# Nanobody mutations against an HTH arsR-type domain-containing protein

The target is an HTH arsR-type domain-containing protein, with this sequence: MASRTSSPLVHPDTDDLDLFKIMSALTDETRLTIVVTLSVSPGLACSGFTQDVTASVLTRHFRVLREAGLIRQHDVGTRRFNTLRKEDLDQRFPGLLDLVLKESVGRVEPYVNAESA

The starting nanobody, numbered sequentially along its chain: QVQLQESGGGLVQAGGSLKLSCTASGLTSDIHIMGWFRQIARKKREFVASIHLKYNVINYLDSVKGRFIISRDDAKNTLYLQMNSLKPEDTAVYYCAASRAVGHPYDPEKYDYWGQGTQVTVSS

Structure prediction before any mutation:
Amino acid sequence: MASRTSSPLVHPDTDDLDLFKIMSALTDETRLTIVVTLSVSPGLACSGFTQDVTASVLTRHFRVLREAGLIRQHDVGTRRFNTLRKEDLDQRFPGLLDLVLKESVGRVEPYVNAESA
Amino acid sequence: QVQLQESGGGLVQAGGSLKLSCTASGLTSDIHIMGWFRQIARKKREFVASIHLKYNVINYLDSVKGRFIISRDDAKNTLYLQMNSLKPEDTAVYYCAASRAVGHPYDPEKYDYWGQGTQVTVSS
């Protein structure tokens, strides 16, 4: 469940990123889909995520990704934005994120509209 | 060998329009993203627009959103950038680029192939 708390969002430092925690976070099709979505639509607002998952379940998925260090969250007013920690992941685990994205093709589809081509 | 060739640059008055083209040859099925970048001398290349070839997701630099339109013609292997309501700050060399990466459209280091560039100059 998303909290309306004033508590600061805690993100692991780059030096504290743990490979097994990251792998565990990515072993879920919803979380993999979130990561792929953020990679192809950087800065996508939360309205771009599917309605197939309740808000509380979706919030838990974002928390798992945040605490593993795959995403950074920040609040602007009442909205929470998510970005991939690409540079941090590339620094700590060169090639890992790119491999995950490459292997995601055909396994999941991003939560985005194909608005024009 | 993937090769990209830009055309359509030139001199235009502020408020005017230009349409850039990028003709691609040798595209392989592992090219996922095509995009446009621009560069003012001695500065880093700046992302302008991209299109994901599988998912058709389009991204724009905020300052060009609503003025520039990226599109493609698969039959001609050509990528376009329609630039409307041009401003002097849009003056730059425009580059077409292609990427084998699945994501990260804003990052020029993720693009494997680049054209030679075409100059766009917008006078006040």
């Amino acid at each position: 469940m998303a909290s309306r708390t004033s508590s600061p969002l805690v993100h692991p430092d780059t030096d504290d990123l743990d490979l097994f925690k990251i792998m565990s976070a990515l072993t879920d099709e919803t979380r993999l889909t979130i990561v792929v979505t953020l990679s192809v639509s950087p800065g996508l607002a939360c309205s771009g995520f599917t309605q197939d998952v309740t808000a509380s379940v979706l919030t838990r998925h974002f928390r798992v990704l945040r605490e593993a260090g795959l995403i950074r969250q920040h609040d602007v007013g009442t909205r929470r934005f998510n970005t991939l920690r690409k540079e941090d992941l590339d620094q700590r685990f060169p090639g890992l994120l790119d491999l995950v994205l490459k292997e995601s093709v055909g396994r999941v589809e991003p939560y985005v509209n194909a608005e024009s081509a | 060998q993937v090769q990209l060739q830009e055309s359509g640059g030139g001199l235009v008055q502020a408020g005017g329009s230009l349409k850039l083209s990028c003709t691609a040859s040798g595209l392989t099925s592992d090219i996922h993203i095509m995009g446009w970048f621009r560069q003012i001398a001695r500065k880093k290349r700046e992302f302008v627009a991209s299109i994901h070839l599988k998912y058709n997701v389009i991204n724009y630099l905020d300052s060009v959103k609503g003025r520039f339109i990226i599109s493609r013609d698969d039959a001609k292997n050509t990528l376009y950038l329609q630039m409307n309501s041009l401003k002097p700050e849009d003056t730059a060399v425009y580059y077409c680029a292609a990427s084998r990466a699945v994501g990260h459209p804003y990052d020029p280091e993720k693009y494997d192939y680049w054209g030679q560039g075409t100059q766009v100059t917008v006078s006040s």

All structures and effects described here are computed, and none was measured in an experiment.

## CDR1 and CDR3

### Round 1: What happens with tryptophan in place of the nanobody's His32 and arginine in place of His104?

Prediction: Binding is essentially unchanged. In CDR1, Trp32 gains packing against target Val105. In CDR3, Arg104 keeps histidine's backbone hydrogen bond to target Ser39 and adds salt bridges to target Asp90 and Asp98. These additions bring no clear advantage, so the starting design remains the parent.

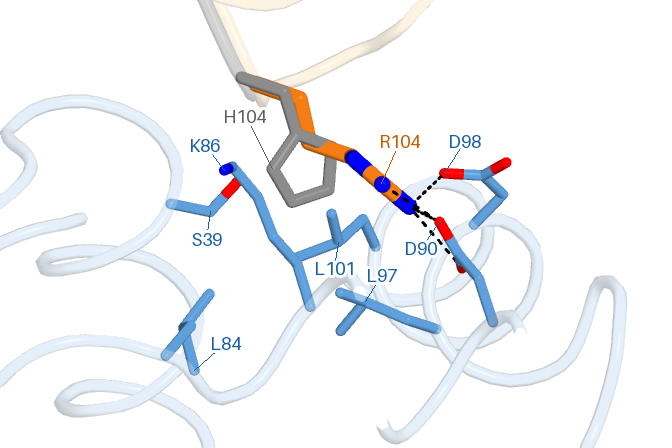
Arginine in place of His104 near target Ser39, Asp90 and Asp98, with the old side chain gray, the new one orange and target residues blue. The close-ups each come from a single predicted structure, whose polar contacts are dashed; the text counts only contacts that most of the models share.

### Round 2: What if those mutations come with serine in place of the nanobody's Ala101?

Prediction: Binding is greatly reduced. Ser101 only grazes target Lys86, but the nanobody shifts. Arg104 loses the bond to target Ser39 and pairs with target Glu87, while nanobody Lys110 loses its salt bridge to target Asp98. Serine, the only difference from round 1, seems unfavorable in this combination.

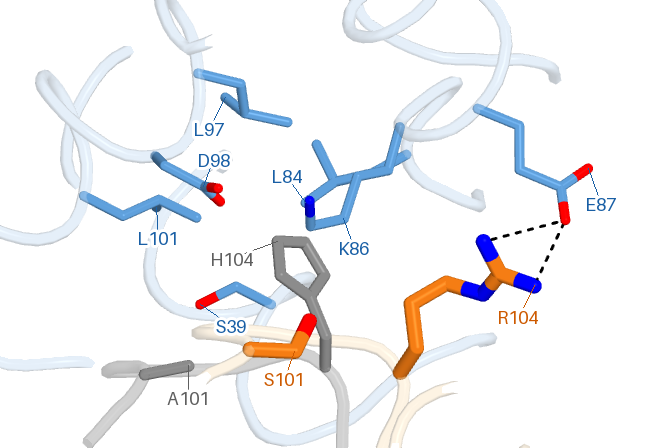
Arginine in place of His104 and serine in place of Ala101, near target Lys86, Glu87 and Asp98.

## CDR2 and CDR3

### Round 3: How does the nanobody fare with valine in place of Tyr55, phenylalanine in place of Ile58 and serine in place of Gly103?

Prediction: It falls far behind, with no reliable binding pose. The parent's Tyr55, in CDR2, rests against target Glu109 and Pro110, while Ile58 and Gly103 make little contact. Valine may be too short to replace the ring, though any of the mutations could be responsible.

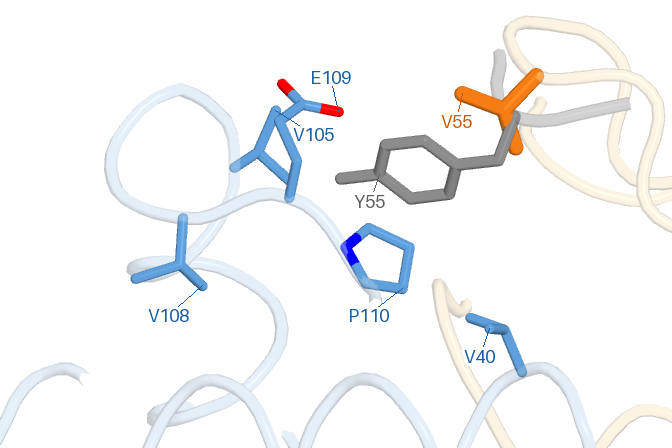
Valine in place of Tyr55, overlaid on the parent's pose near target Glu109 and Pro110.

### Round 4: What about tryptophan in place of the nanobody's His32, arginine in place of His104 and proline in place of Lys110?

Prediction: Binding stays about level, and the parent is kept. In a shifted pose, Trp32 meets target Lys102 and Val105, and Arg104 pairs with target Glu87. Proline removes both the attraction to target Asp98 and a like-charge encounter with target Lys86, effects that may cancel.

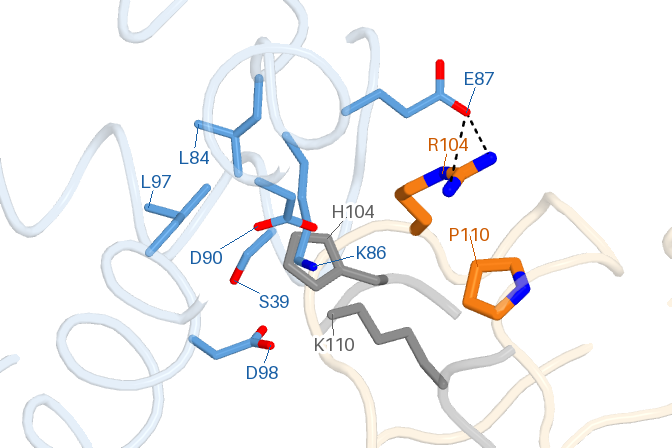
Arginine in place of His104 and proline in place of Lys110, near target Lys86, Glu87 and Asp98.

### Round 5: What follows from glutamate in place of the nanobody's Asn56, serine in place of Val57 and glycine in place of Asp107?

Prediction: The effect is negative. Glu56 makes no lasting contact, and Ser57 trades valine's packing on target Val40 and Val112 for a hydrogen bond to the Val40 backbone. Nanobody Asn59 loses its own bond there as the pose shifts. Glycine also gives up the salt bridge to target Lys86, so several losses may contribute.

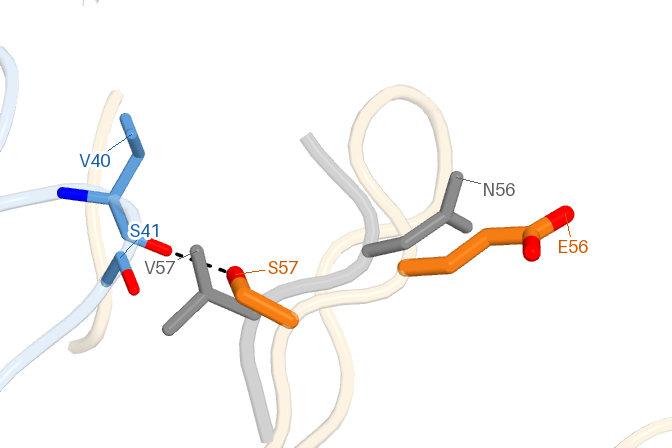
Serine in place of Val57 and glutamate in place of Asn56 near target Val40 and Ser41, with the parent overlaid on the new pose.

### Round 6: What comes of phenylalanine in place of the nanobody's Val102, lysine in place of Tyr106 and asparagine in place of Asp107?

Prediction: A large loss, with no dependable pose. Phenylalanine may crowd the spot where valine meets target Leu101 and Val105. Lysine replaces a ring lying against target Pro42, and asparagine lacks the charge that paired with target Lys86. Their separate effects are unknown.

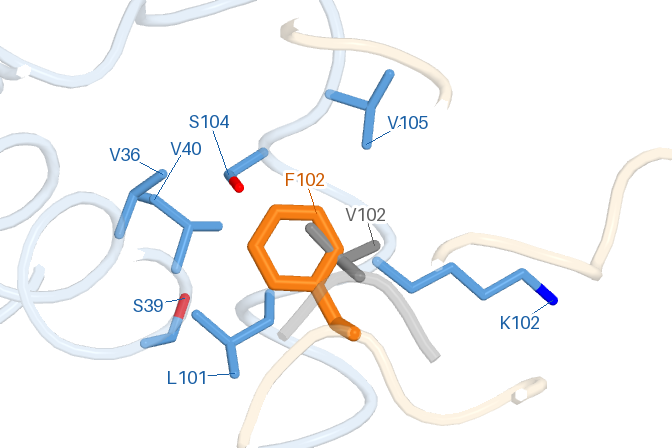
Phenylalanine in place of Val102, near target Leu101, Lys102 and Val105.

### Round 7: How do arginine in place of the nanobody's His104 and leucine in place of Tyr106 affect binding?

Prediction: It is sharply reduced, and no convincing pose emerges. The original residues sit against target Ser39, Lys86, Leu101 and Pro42. Changing both may unsettle this stretch of CDR3.

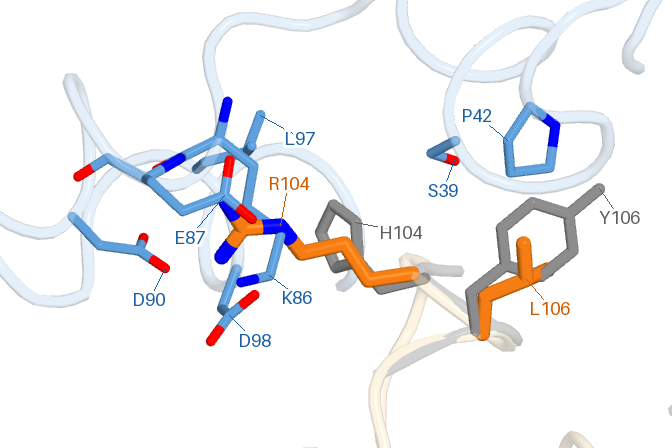
Arginine in place of His104 and leucine in place of Tyr106, overlaid on the parent's pose near target Ser39, Pro42 and Lys86.

## The loops facing the target's helices

### Round 8: What do tryptophan in place of the nanobody's His32 and serine in place of Ala101 do?

Prediction: Binding is improved, and this design becomes the parent. Trp32 lies against target Lys102 and Val105, which histidine did not steadily reach, while Ser101 brushes target Asp98. The pose shifts, giving up the bond to target Ser39 but bringing nanobody Tyr55 onto target Val36 and Val105. Nanobody Arg100 gains a backbone hydrogen bond to target Lys102. Round 2 differed only by Arg104, so that arginine appears costly in this setting.

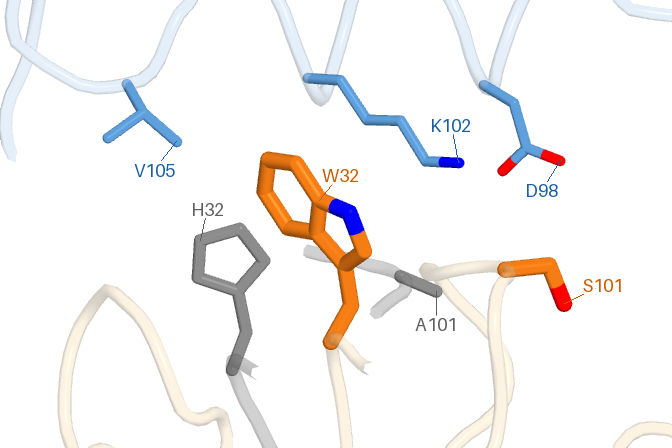
Tryptophan in place of His32 and serine in place of Ala101, near target Asp98, Lys102 and Val105.

### Round 9: How does the new parent take serine in place of Asp30, arginine in place of His104 and leucine in place of Tyr106?

Prediction: It comes out far behind. Position 30 stays off the target, and Leu106 scarcely reaches target Pro42. Arg104 pairs with target Glu87 but sits near the positive Lys86. Nanobody Arg100 and Val102 lose their backbone hydrogen bonds to target Lys102 and Asp98, which may outweigh the salt bridge.

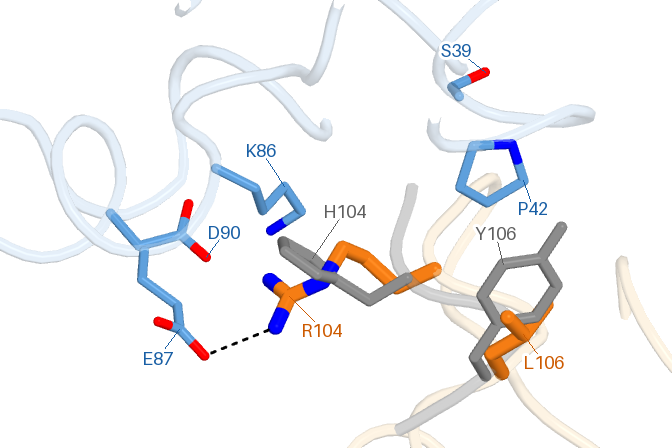
Arginine in place of His104 and leucine in place of Tyr106, near target Pro42, Lys86 and Glu87.

### Round 10: What about lysine in place of the nanobody's Ile58 and arginine in place of His104?

Prediction: The effect is strongly negative. Position 58 has no lasting contact either way. Arg104 trades histidine's packing on target Lys86 for bonds to target Glu87 and the Leu84 backbone. The backbone bonds of nanobody Arg100 and Val102 disappear again, a plausible cause.

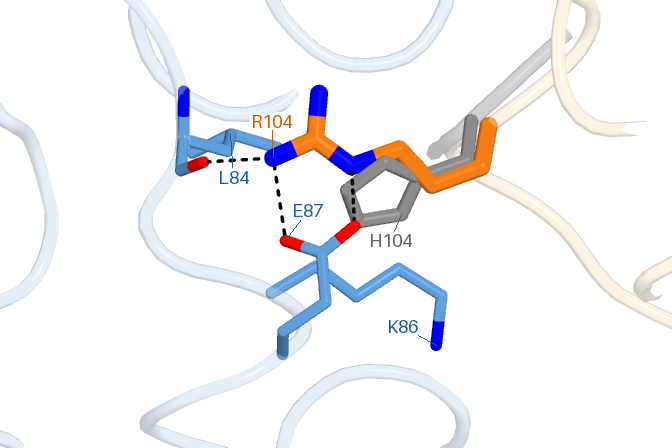
Arginine in place of His104, near target Leu84, Lys86 and Glu87.

## CDR2, CDR3 and the target's loops

### Round 11: What happens with glycine in place of the nanobody's Asn56 and leucine in place of Tyr106?

Prediction: A gain, and both mutations are carried forward. Leucine keeps tyrosine's packing against target Pro42, a nonpolar ring that suits it. Gly56 just skims target Ala114 and may let CDR2 bend more easily, but the contacts do not explain the improvement.

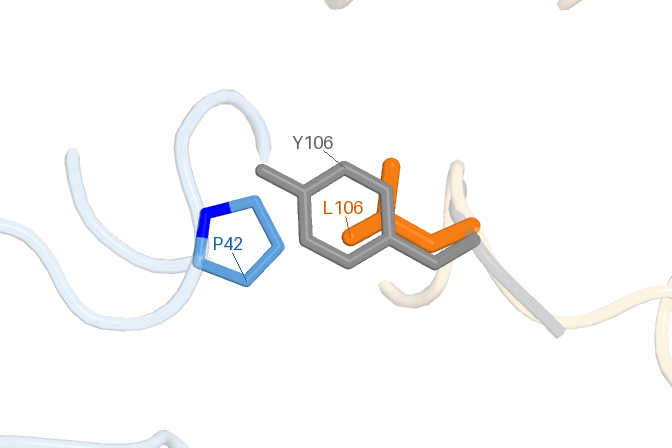
Leucine in place of Tyr106, beside target Pro42.

### Round 12: How does this parent respond to serine in place of Asp30 and arginine in place of His104?

Prediction: Binding drops steeply. Ser30 remains off the target, while Arg104 stays against target Lys86 and restores the backbone bond to target Ser39. Perhaps more important, nanobody Arg100 and Val102 lose their backbone bonds, and Val57 leaves target Val112.

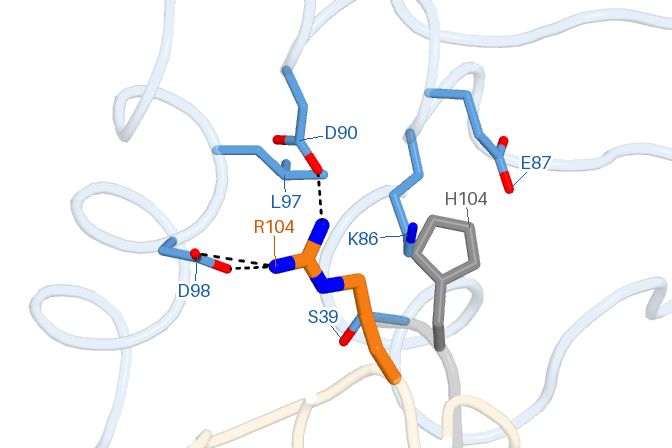
Arginine in place of His104, near target Ser39, Lys86 and Glu87.

### Round 13: What results from phenylalanine in place of the nanobody's Tyr55, proline in place of Ser101 and lysine in place of Leu106?

Prediction: A large loss, with no trustworthy pose. Phenylalanine removes the hydroxyl from a ring that sits among target Val36, Val105, Glu109 and Pro110. Proline constrains the CDR3 backbone, and lysine brings charge to the contact with target Pro42. Any of these could matter.

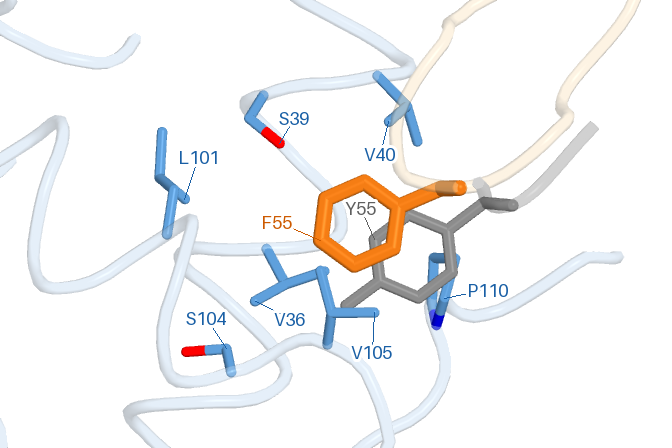
Phenylalanine in place of Tyr55, near target Val36, Val105 and Pro110.

### Round 14: What do lysine in place of the nanobody's Ile58 and proline in place of Lys110 do?

Prediction: The variant finishes far behind. Lys58 gains only faint contact with target Glu115 and Ser116, and Pro110 gives up a slight touch on target Glu87. These small changes do not account for the loss.

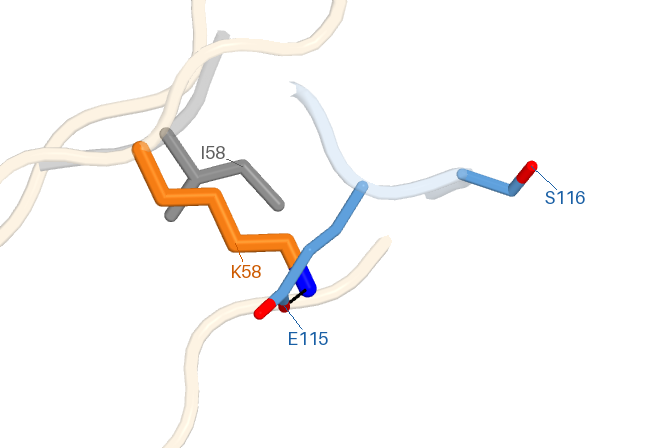
Lysine in place of Ile58, near target Glu115 and Ser116.

### Round 15: What about arginine in place of the nanobody's Gly56, arginine in place of His104 and proline in place of Lys110?

Prediction: The effect is positive, making this the parent. Arg56 and Pro110 have no lasting target contact. Arg104 keeps the packing on target Lys86 and adds a salt bridge to Glu87, this time without costing the CDR3 backbone bonds. Nanobody Ser101 gains a hydrogen bond to target Lys86, and Tyr55 bonds to the backbone of target Ser104 and Val105. This network may explain the gain, but no single mutation can be credited.

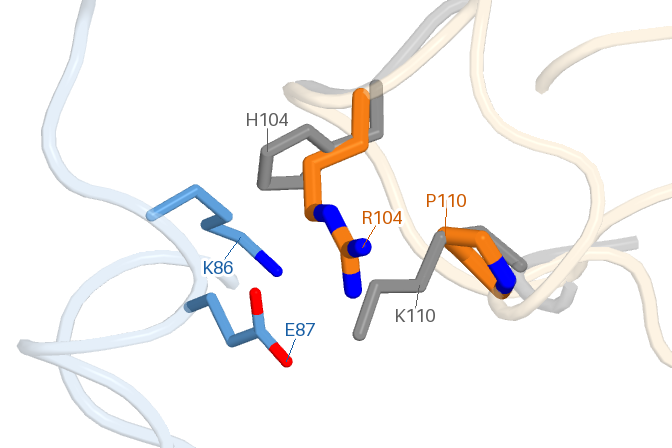
Arginine in place of His104 and proline in place of Lys110, near target Lys86 and Glu87.

### Round 16: What follows from phenylalanine in place of the nanobody's Tyr55 and tyrosine in place of Asn59?

Prediction: Binding is greatly reduced, and no credible pose is found. The parent's Tyr55 hydrogen-bonds to the backbone of target Ser104, Val105 and Val108, probably using the hydroxyl that phenylalanine lacks. Bulky Tyr59 may also be unable to keep asparagine's bond to the target's Val40 backbone.

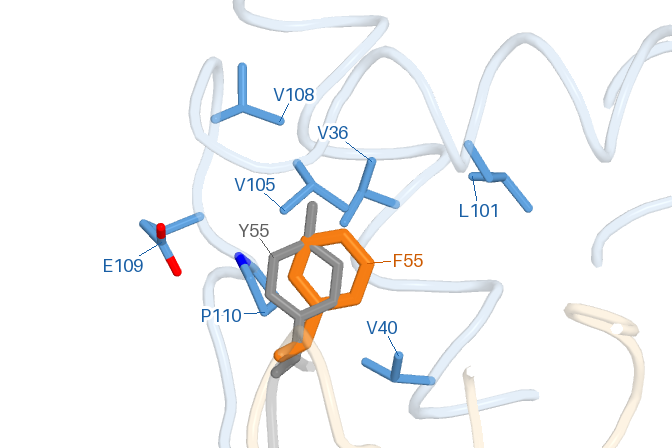
Phenylalanine in place of Tyr55, near target Val105, Val108 and Pro110.

## The whole interface

The round 15 design is the best overall, with a confidently modelled interface and predicted binding far ahead of the start. It carries Trp32, Arg56, Ser101, Arg104, Leu106 and Pro110.

Its sequence is: QVQLQESGGGLVQAGGSLKLSCTASGLTSDIWIMGWFRQIARKKREFVASIHLKYRVINYLDSVKGRFIISRDDAKNTLYLQMNSLKPEDTAVYYCAASRSVGRPLDPEPYDYWGQGTQVTVSS

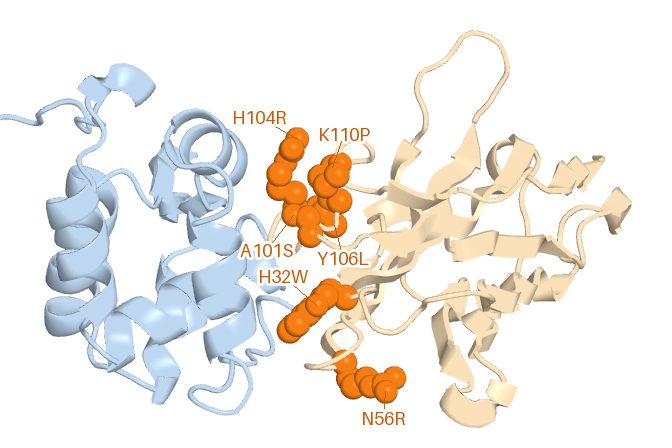
The final complex, with the target pale blue, the nanobody pale orange and side chains that differ from the start as orange spheres.

### What does this target want from a binder?

The predictions favor aromatic side chains around target Val105: tryptophan at nanobody position 32, and tyrosine at 55, where it can also hydrogen-bond to the target's backbone. At target Val40, they favor keeping the packing of nanobody His52 and Val57 and the hydrogen bond from Asn59.

In CDR3, the favored design has a small polar serine at 101 and a compact valine at 102, with backbone bonds from positions 100 and 102 holding the loop against target Asp98 and Lys102. Nanobody Pro105 and Leu106 cover target Pro42. Arginine at 104 can pair with target Glu87, but came out ahead only alongside Arg56 and Pro110.

The predictions argue against replacing nanobody Tyr55, mutating Ile58 or putting lysine at 106, although each was tried only with other mutations. They also discourage gaining a salt bridge at the expense of the CDR3 backbone bonds.